Target, a Sulfurtransferase TusA family protein from Acidulodesulfobacterium: MNNVCMGNLAENIEYTESVVVDIRGVSCCMPPVGEFIIEMRQQPKNTVIELLTDKEEDVKEVIEWIKKVHQELLSVIEETGYWRIFAKKVDNM
Starting nanobody, the first template, numbered sequentially along its chain: QVQLQESGGGSVQPGGSLTLSCAASGYTSRISVTGWFRQAPGKENEGVAAILKLGDYPTYADSVKGRFTISRDNAKDTVYLRMNSLKPEDTAIYYCASAVNIYGFFSGYDYWGQGTQVTVSS

The two are predicted to dock like this:
């Protein structure tokens, strides 16, 4: 396995009309929000991607990145012990 | 809980400018979004602008884009709405509102201020 963090990504793509990126508990391999960035770049236009993170710093980083790359933030929901962030790919990156 | 206090409303001539302030107090640590709404006479309440606590992500209604700017001072727990190039149709009571969760940038707000009047007339 060249990237042990890949298991988390594959495991969390499991439901709904959104693609889920779950980085809760991830501290290895690369900056945690990198998985979300990679997924957004790979997905076609109009895909909704959901990020699950248990770190407030990830929430801030992802929100600022979404704005920087001109994509659309849809929702930020605080659950017990983690956040759900929904974004839509509206332009090719 | 959270209390919101608007200030800065008043009367201006068309083309004028005003800055509204929304000071938050109480348990503000869980607030994720602060927004401005307005209600003109005989009209429904409409979203104007919203800004997140985390990250710099302002959102605007199409009718105010390019004329209004929302900003945030986290040290003061205060959100500002700078309104430039004001038009008579901007006349309304402006409400500050905030929410713990964002389910859409102009829906699901939990806390509301009392409102401040903005009047644009010659």
């Amino acid at each position: 396995m060249n990237n042990v963090c890949m298991g988390n990504l594959a495991e969390n793509i499991e439901y709904t009309e959104s693609v889920v990126v779950d980085i809760r508990g991830v501290s290895c391999c690369m900056p945690p929000v990198g998985e979300f960035i990679i997924e957004m770049r790979q997905q076609p236009k109009n895909t909704v991607i959901e990020l699950l993170t248990d770190k407030e710093e990830d929430v801030k980083e992802v929100i600022e990145w979404i704005k920087k790359v001109h994509q659309e933030l849809l929702s930020v929901i605080e659950e017990t012990g983690y956040w759900r962030i929904f974004a839509k790919k509206v332009d090719n990156m | 809980q959270v209390q919101l206090q608007e200030s800065g409303g008043g009367s201006v001539q068309p083309g004028g400018s005003l800055t509204l302030s929304c000071a938050a107090s109480g348990y503000t640590s869980r607030i994720s979004v602060t927004g401005w709404f307005r209600q003109a006479p005989g009209k429904e309440n409409e979203g104007v602008a919203a800004i997140l606590k985390l990250g710099d992500y302002p959102t605007y209604a199409d009718s105010v884009k390019g004329r209004f700017t929302i900003s945030r001072d986290n040290a003061k727990d205060t959100v500002y709405l700078r309104m430039n190039s004001l038009k008579p149709e901007d006349t309304a009571i402006y409400y500050c509102a905030s929410a713990v969760n964002i389910y859409g940038f102009f829906s699901g707000y939990d806390y509301w201020g009392q409102g401040t009047q903005v009047t644009v007339s010659s």
Every structure and binding effect described here is computed, not measured at the bench.

What happens if two positions in the second binding loop, CDR2, change together: L52Y/P58T? One replacement brings in a large aromatic ring with a hydroxyl, and the other trades a rigid proline for a small polar residue.

Prediction: L52Y/P58T is predicted to destabilize the complex, so the template stays as it is. The model cannot place either version on the target with confidence, so there are no reliable contacts to explain the loss, and the two replacements cannot be told apart.

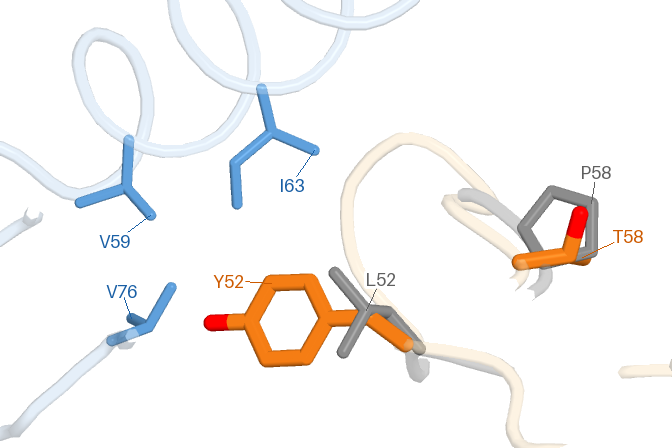
Close-up of L52Y/P58T, with the old side chains in gray, the new ones in orange and the target's V59, I63 and V76 in blue. The close-ups each come from a single predicted structure, whose polar contacts are dashed; some don't hold up in repeat predictions, and the text doesn't count them.

Staying in CDR2, what does L54F/Y57R do? Position 54 swaps one greasy side chain for a bulkier aromatic one, while position 57 gives up an aromatic ring for a positive charge.

Prediction: L54F/Y57R is predicted to be neutral, and the template is kept. Its placement is again too uncertain to interpret. A neutral pair may also hide two effects that cancel, so this says little about either residue alone.

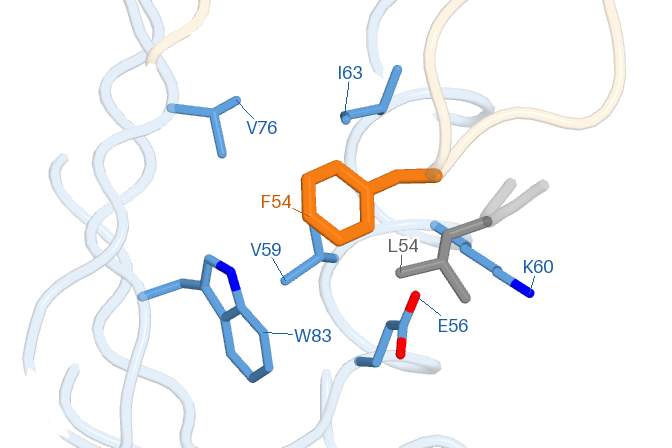
Close-up of L54F from the L54F/Y57R candidate, with the target's E56, V59, K60, I63, V76 and W83.

Now one replacement in each of two loops: L52V in CDR2 and N101M in CDR3. The first shortens a hydrophobic side chain, and the second turns a polar one into a flexible, greasy one. Does L52V/N101M help?

Prediction: L52V/N101M is predicted to be deleterious. The template does not change. Without a trustworthy pose, the contacts cannot say which replacement matters.

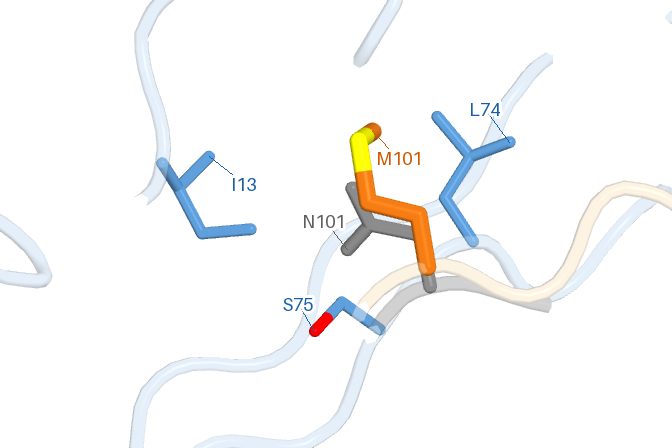
Close-up of N101M from the L52V/N101M candidate, with the target's I13, L74 and S75.

What if CDR3 becomes more polar, through I102T/F105T? Both replacements put a small hydroxyl-bearing residue where a larger hydrophobic one was.

Prediction: I102T/F105T is predicted to destabilize the complex, and the template carries on unchanged. One possible inference is that this loop needs its hydrophobic bulk, but no dependable contacts are available to test that idea.

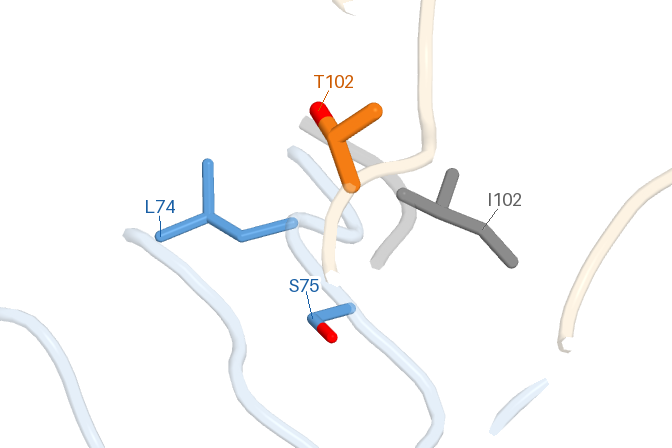
Close-up of I102T from the I102T/F105T candidate, with the target's L74 and S75.

Next comes the first loop, CDR1, with R30S/I31V. A long, charged side chain becomes a short polar one, and its hydrophobic neighbor loses a little bulk. Better or worse?

Prediction: R30S/I31V is predicted to be beneficial, and it becomes the new template. The interface can now be read: S30 hydrogen-bonds to the target's E56, and V31 rests against the target's V76. Since the earlier pose is unclear, there is no fair before-and-after comparison, and the gain belongs to the pair.

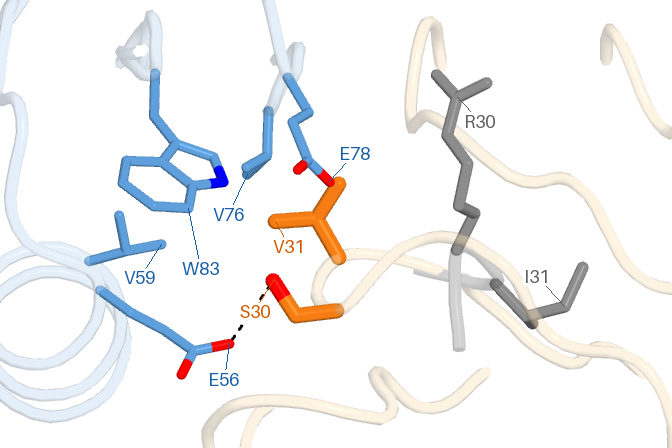
Close-up of R30S/I31V, with the target's E56, V59, V76, E78 and W83.

With that template, how does L52S/I102T fare? Both replacements exchange a hydrophobic side chain for a small polar one, in CDR2 and CDR3 respectively.

Prediction: L52S/I102T is predicted to strongly destabilize the complex, so the template holds. There, L52 sits against the target's I63, while I102 covers S75 and V76 and shares a backbone-to-backbone hydrogen bond with V76. None of this survives with confidence. Lost hydrophobic contact is a likely reason, though the pair does not show which position costs more.

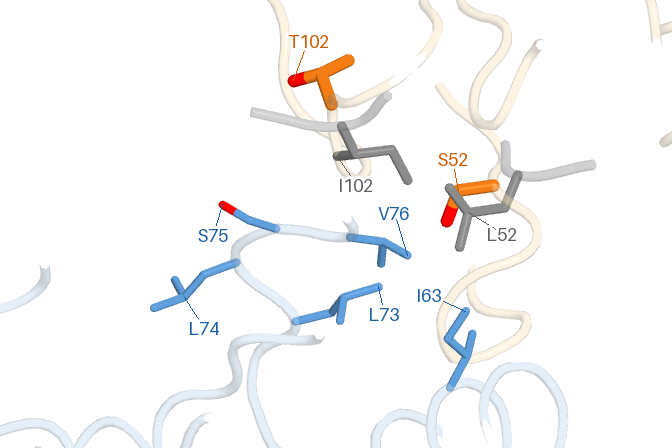
Close-up of L52S/I102T, with the target's I63, L73, L74, S75 and V76.

How much can two side chains contribute? D56G/Y103G removes both, one acidic in CDR2 and one aromatic in CDR3.

Prediction: D56G/Y103G is predicted to be deleterious, and the template remains. In it, D56 forms a salt bridge with the target's K67, and Y103 lies against L9, I13 and I77. Glycine can supply neither the charge nor the ring, which probably explains the loss, but the shares of the two positions stay unknown.

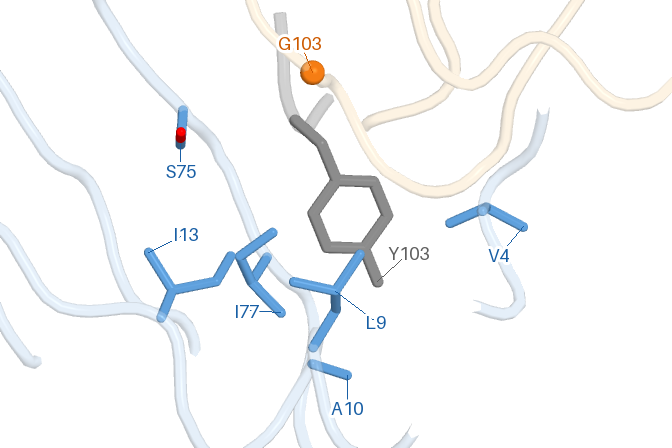
Close-up of Y103G from the D56G/Y103G candidate, with the target's V4, L9, A10, I13, S75 and I77.

Here is a single replacement in CDR3: I102F. It keeps the side chain hydrophobic but makes it larger and aromatic. What follows?

Prediction: I102F is predicted to strongly stabilize the complex, and it becomes the new template. The old isoleucine touches S75 and V76 of the target; phenylalanine keeps both and adds L73 and L74, while the backbone hydrogen bond with V76 persists. The wider hydrophobic contact plausibly drives the gain. It comes even though S30 trades its bond to E56 for one to W83, D56 loses its salt bridge with K67, and Y57 loses a hydrogen bond to the backbone of Q71.

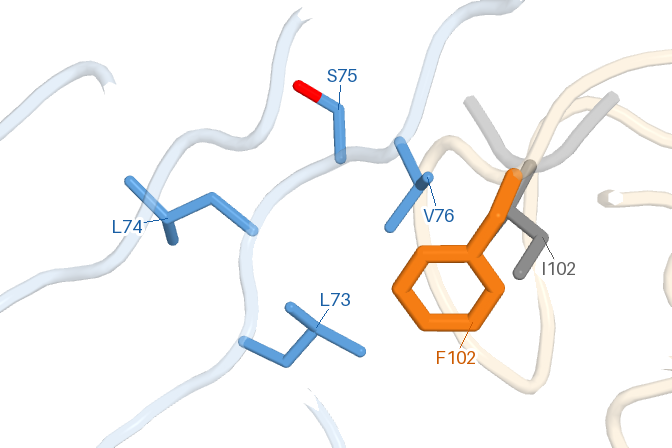
Close-up of I102F, with the target's L73, L74, S75 and V76.

What does a change of shape alone do? L54I, in CDR2, swaps two hydrophobic side chains of the same size that branch differently.

Prediction: L54I is predicted to be neutral, so the template is not replaced. Both side chains rest on the target's E56, V59 and K60, in keeping with their near-identical chemistry.

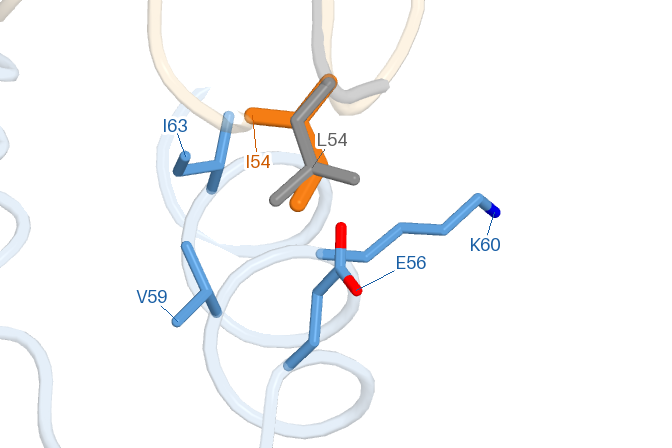
Close-up of L54I, with the target's E56, V59, K60 and I63.

And if the same position takes an aromatic ring instead, as in L54F?

Prediction: L54F is predicted to destabilize the complex, and the template stays. The listed neighbors are again E56, V59 and K60, so the contacts do not account for the loss. The ring's extra bulk may suit this spot less well, but that is only an inference.

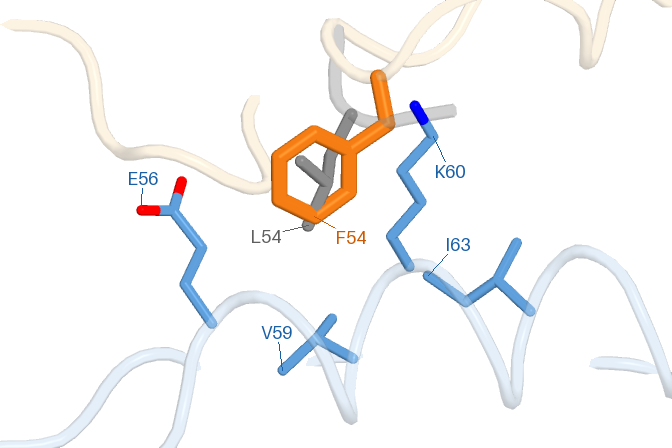
Close-up of L54F, with the target's E56, V59, K60 and I63.

Back in CDR1, V31T changes polarity while barely changing size. Does a hydroxyl in place of a methyl group matter?

Prediction: V31T is predicted to be deleterious, and V31 is retained in the template. Valine sits against the target's V76, whereas threonine keeps no lasting contact. Neighboring S30 also loses its hydrogen bonds to E78 and W83. A more polar side chain is probably a poorer partner for V76.

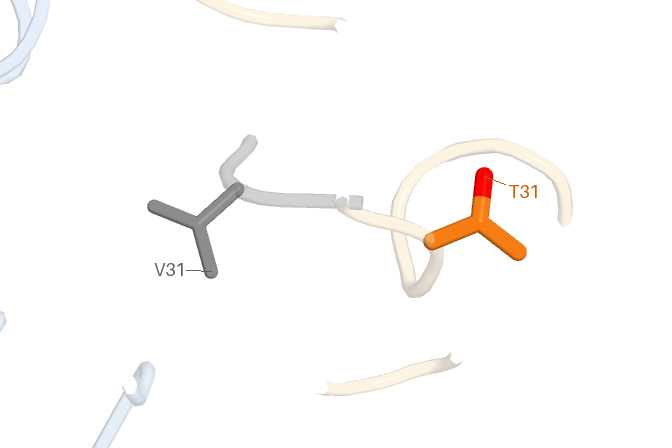
Close-up of V31T, with no target residue near enough to be drawn.

Can CDR3 take more hydrophobic bulk? N101L/G104F replaces a polar side chain with a greasy one, and a bare glycine with a large ring.

Prediction: N101L/G104F is predicted to strongly destabilize the complex. The template is unchanged. In it, N101 leans on the target's I77 and its side chain hydrogen-bonds to the backbone of E78, while G104 makes only slight contact with L74. Leucine cannot make that hydrogen bond, which may be part of the cost, but the contribution of G104F is not separated.

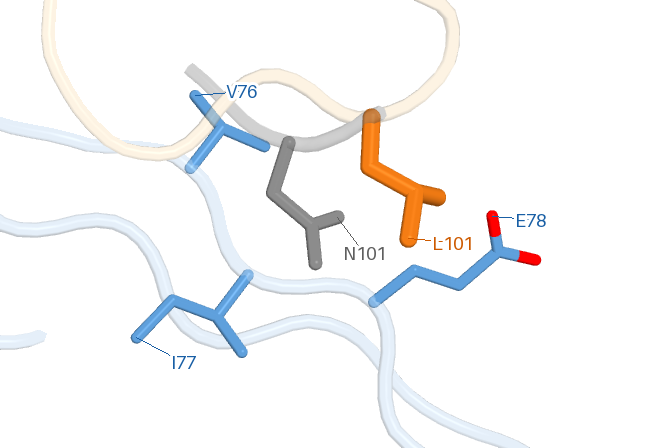
Close-up of N101L from the N101L/G104F candidate, with the target's V76, I77 and E78.

What about G55D/Y103V? CDR2 gains a negative charge, and CDR3 gives up an aromatic ring for a small hydrophobic side chain.

Prediction: G55D/Y103V is predicted to be strongly deleterious, so the template persists. D55 gains contact with the target's I63 and a salt bridge with K67, yet its negative charge also lies close to that of E64. Meanwhile, Y103's contacts with I13 and I77 give way to contact with S75 alone. Repulsion from E64 may contribute, but the two replacements cannot be weighed separately.

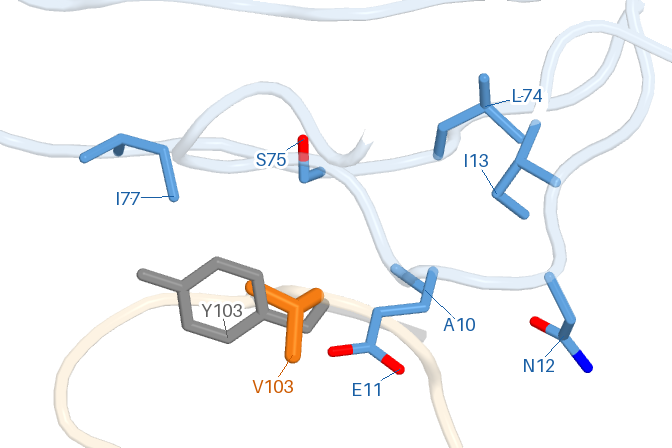
Close-up of Y103V from the G55D/Y103V candidate, with the target's A10, E11, N12, I13, L74, S75 and I77.

Suppose position 55 receives a hydrophobic side chain instead, alongside a change next door: L54I/G55V. What then?

Prediction: L54I/G55V is predicted to stabilize the complex, and it becomes the new template. I54 keeps the leucine's contacts with E56, V59 and K60. G55 only grazes K60 and E64, whereas V55 rests on both and on I63. Because L54I is neutral by itself, the gain probably depends on V55's added hydrophobic surface, though G55V is not tested alone.

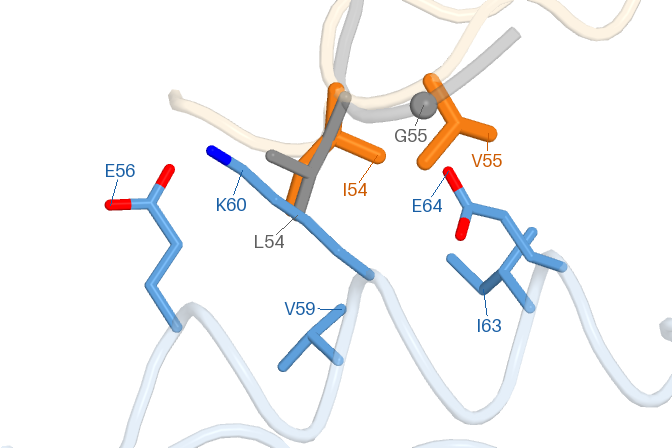
Close-up of L54I/G55V, with the target's E56, V59, K60, I63 and E64.

How does the complex respond to F102G/G104S, which strips a large ring from CDR3 and adds a small polar side chain two residues along?

Prediction: F102G/G104S is predicted to strongly destabilize the complex, leaving the template in place. F102 covers L73, L74, S75 and V76 of the target; with glycine there, no confident contact remains. Losing the ring is a likely cause, although G104S is also present.

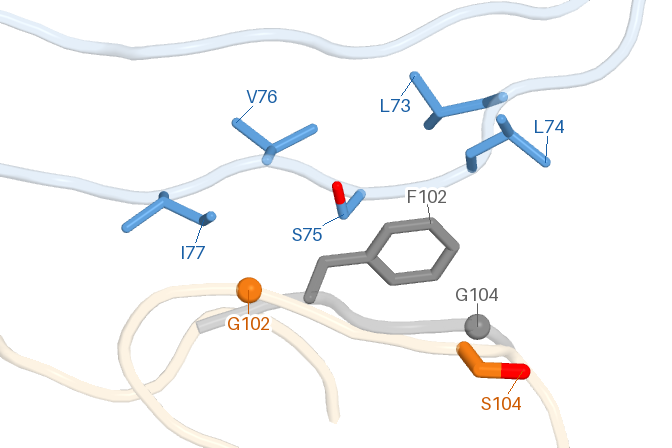
Close-up of F102G/G104S, with the target's L73, L74, S75, V76 and I77.

Consider I54H/Y103L: a more polar ring in CDR2, and in CDR3 a hydrophobic side chain without a ring. Which way does it go?

Prediction: I54H/Y103L is predicted to be deleterious, so the template is kept. H54 holds on to K60 but loses E56 and V59, and nearby V55 loses E64. L103 keeps I77 and even gains I13, so the listed contacts at 103 do not explain the result. Histidine's greater polarity may weaken the CDR2 patch.

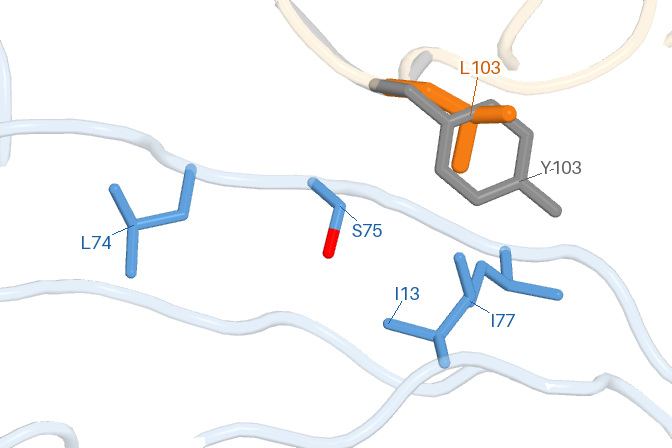
Close-up of Y103L from the I54H/Y103L candidate, with the target's I13, L74, S75 and I77.

Finally for CDR2, what does L52T/P58R do, with one side chain made more polar and the other long and positively charged?

Prediction: L52T/P58R is predicted to strongly destabilize the complex, and the template stands. L52's slight contact with I63 and L73 disappears, and R58 brings a positive charge near the target's K67, a plausible source of repulsion. S30 exchanges its hydrogen bonds to E78 and W83 for one to E56, and Y57's side chain gains hydrogen bonds to the backbones of Q71 and L73. These gains do not rescue the pair.

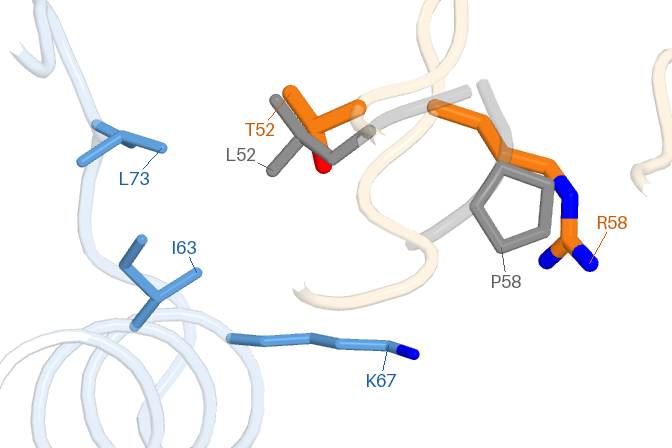
Close-up of L52T/P58R, with the target's I63, K67 and L73.

The overall best is therefore the current template, which carries R30S, I31V, L54I, G55V and I102F and is predicted to be far more stable in complex than the starting nanobody. Whether it binds in reality is unknown.
Best design: QVQLQESGGGSVQPGGSLTLSCAASGYTSSVSVTGWFRQAPGKENEGVAAILKIVDYPTYADSVKGRFTISRDNAKDTVYLRMNSLKPEDTAIYYCASAVNFYGFFSGYDYWGQGTQVTVSS

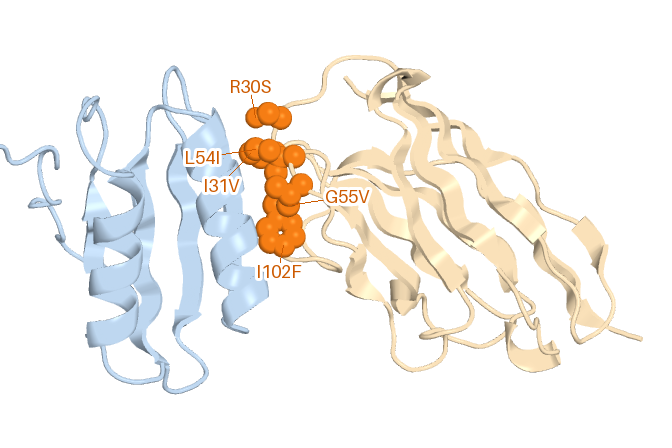
The whole complex, with the target in pale blue, the binder in pale orange, and the side chains that differ from the starting nanobody as orange spheres.

So what does this target want from a binder? The predictions favor a large aromatic side chain at 102, against the strand residues L73 to V76. This is the clearest lesson, because I102F is tested alone; threonine and glycine there appear only in losing pairs.

At 31, they favor a small hydrophobic residue facing V76, and threonine alone is worse. S30 adds hydrogen bonds to E78 and W83, but its benefit is seen only together with V31.

At 54, leucine and isoleucine serve equally well beside E56, V59 and K60. Phenylalanine alone is worse, and histidine loses in a pair. At 55, valine looks favorable over K60, I63 and E64, while an acid risks repulsion from E64.

The predictions also favor keeping N101, which pairs contact with I77 and a hydrogen bond to the backbone of E78, and Y103, which contacts I77. Every replacement tried at these two positions loses, but always with a partner, so their individual worth is unsettled. The same caution covers L52, D56, P58 and G104.

What to avoid, then, is polarity where the binder meets the hydrophobic strand, negative charge near E64, and added positive charge near K67.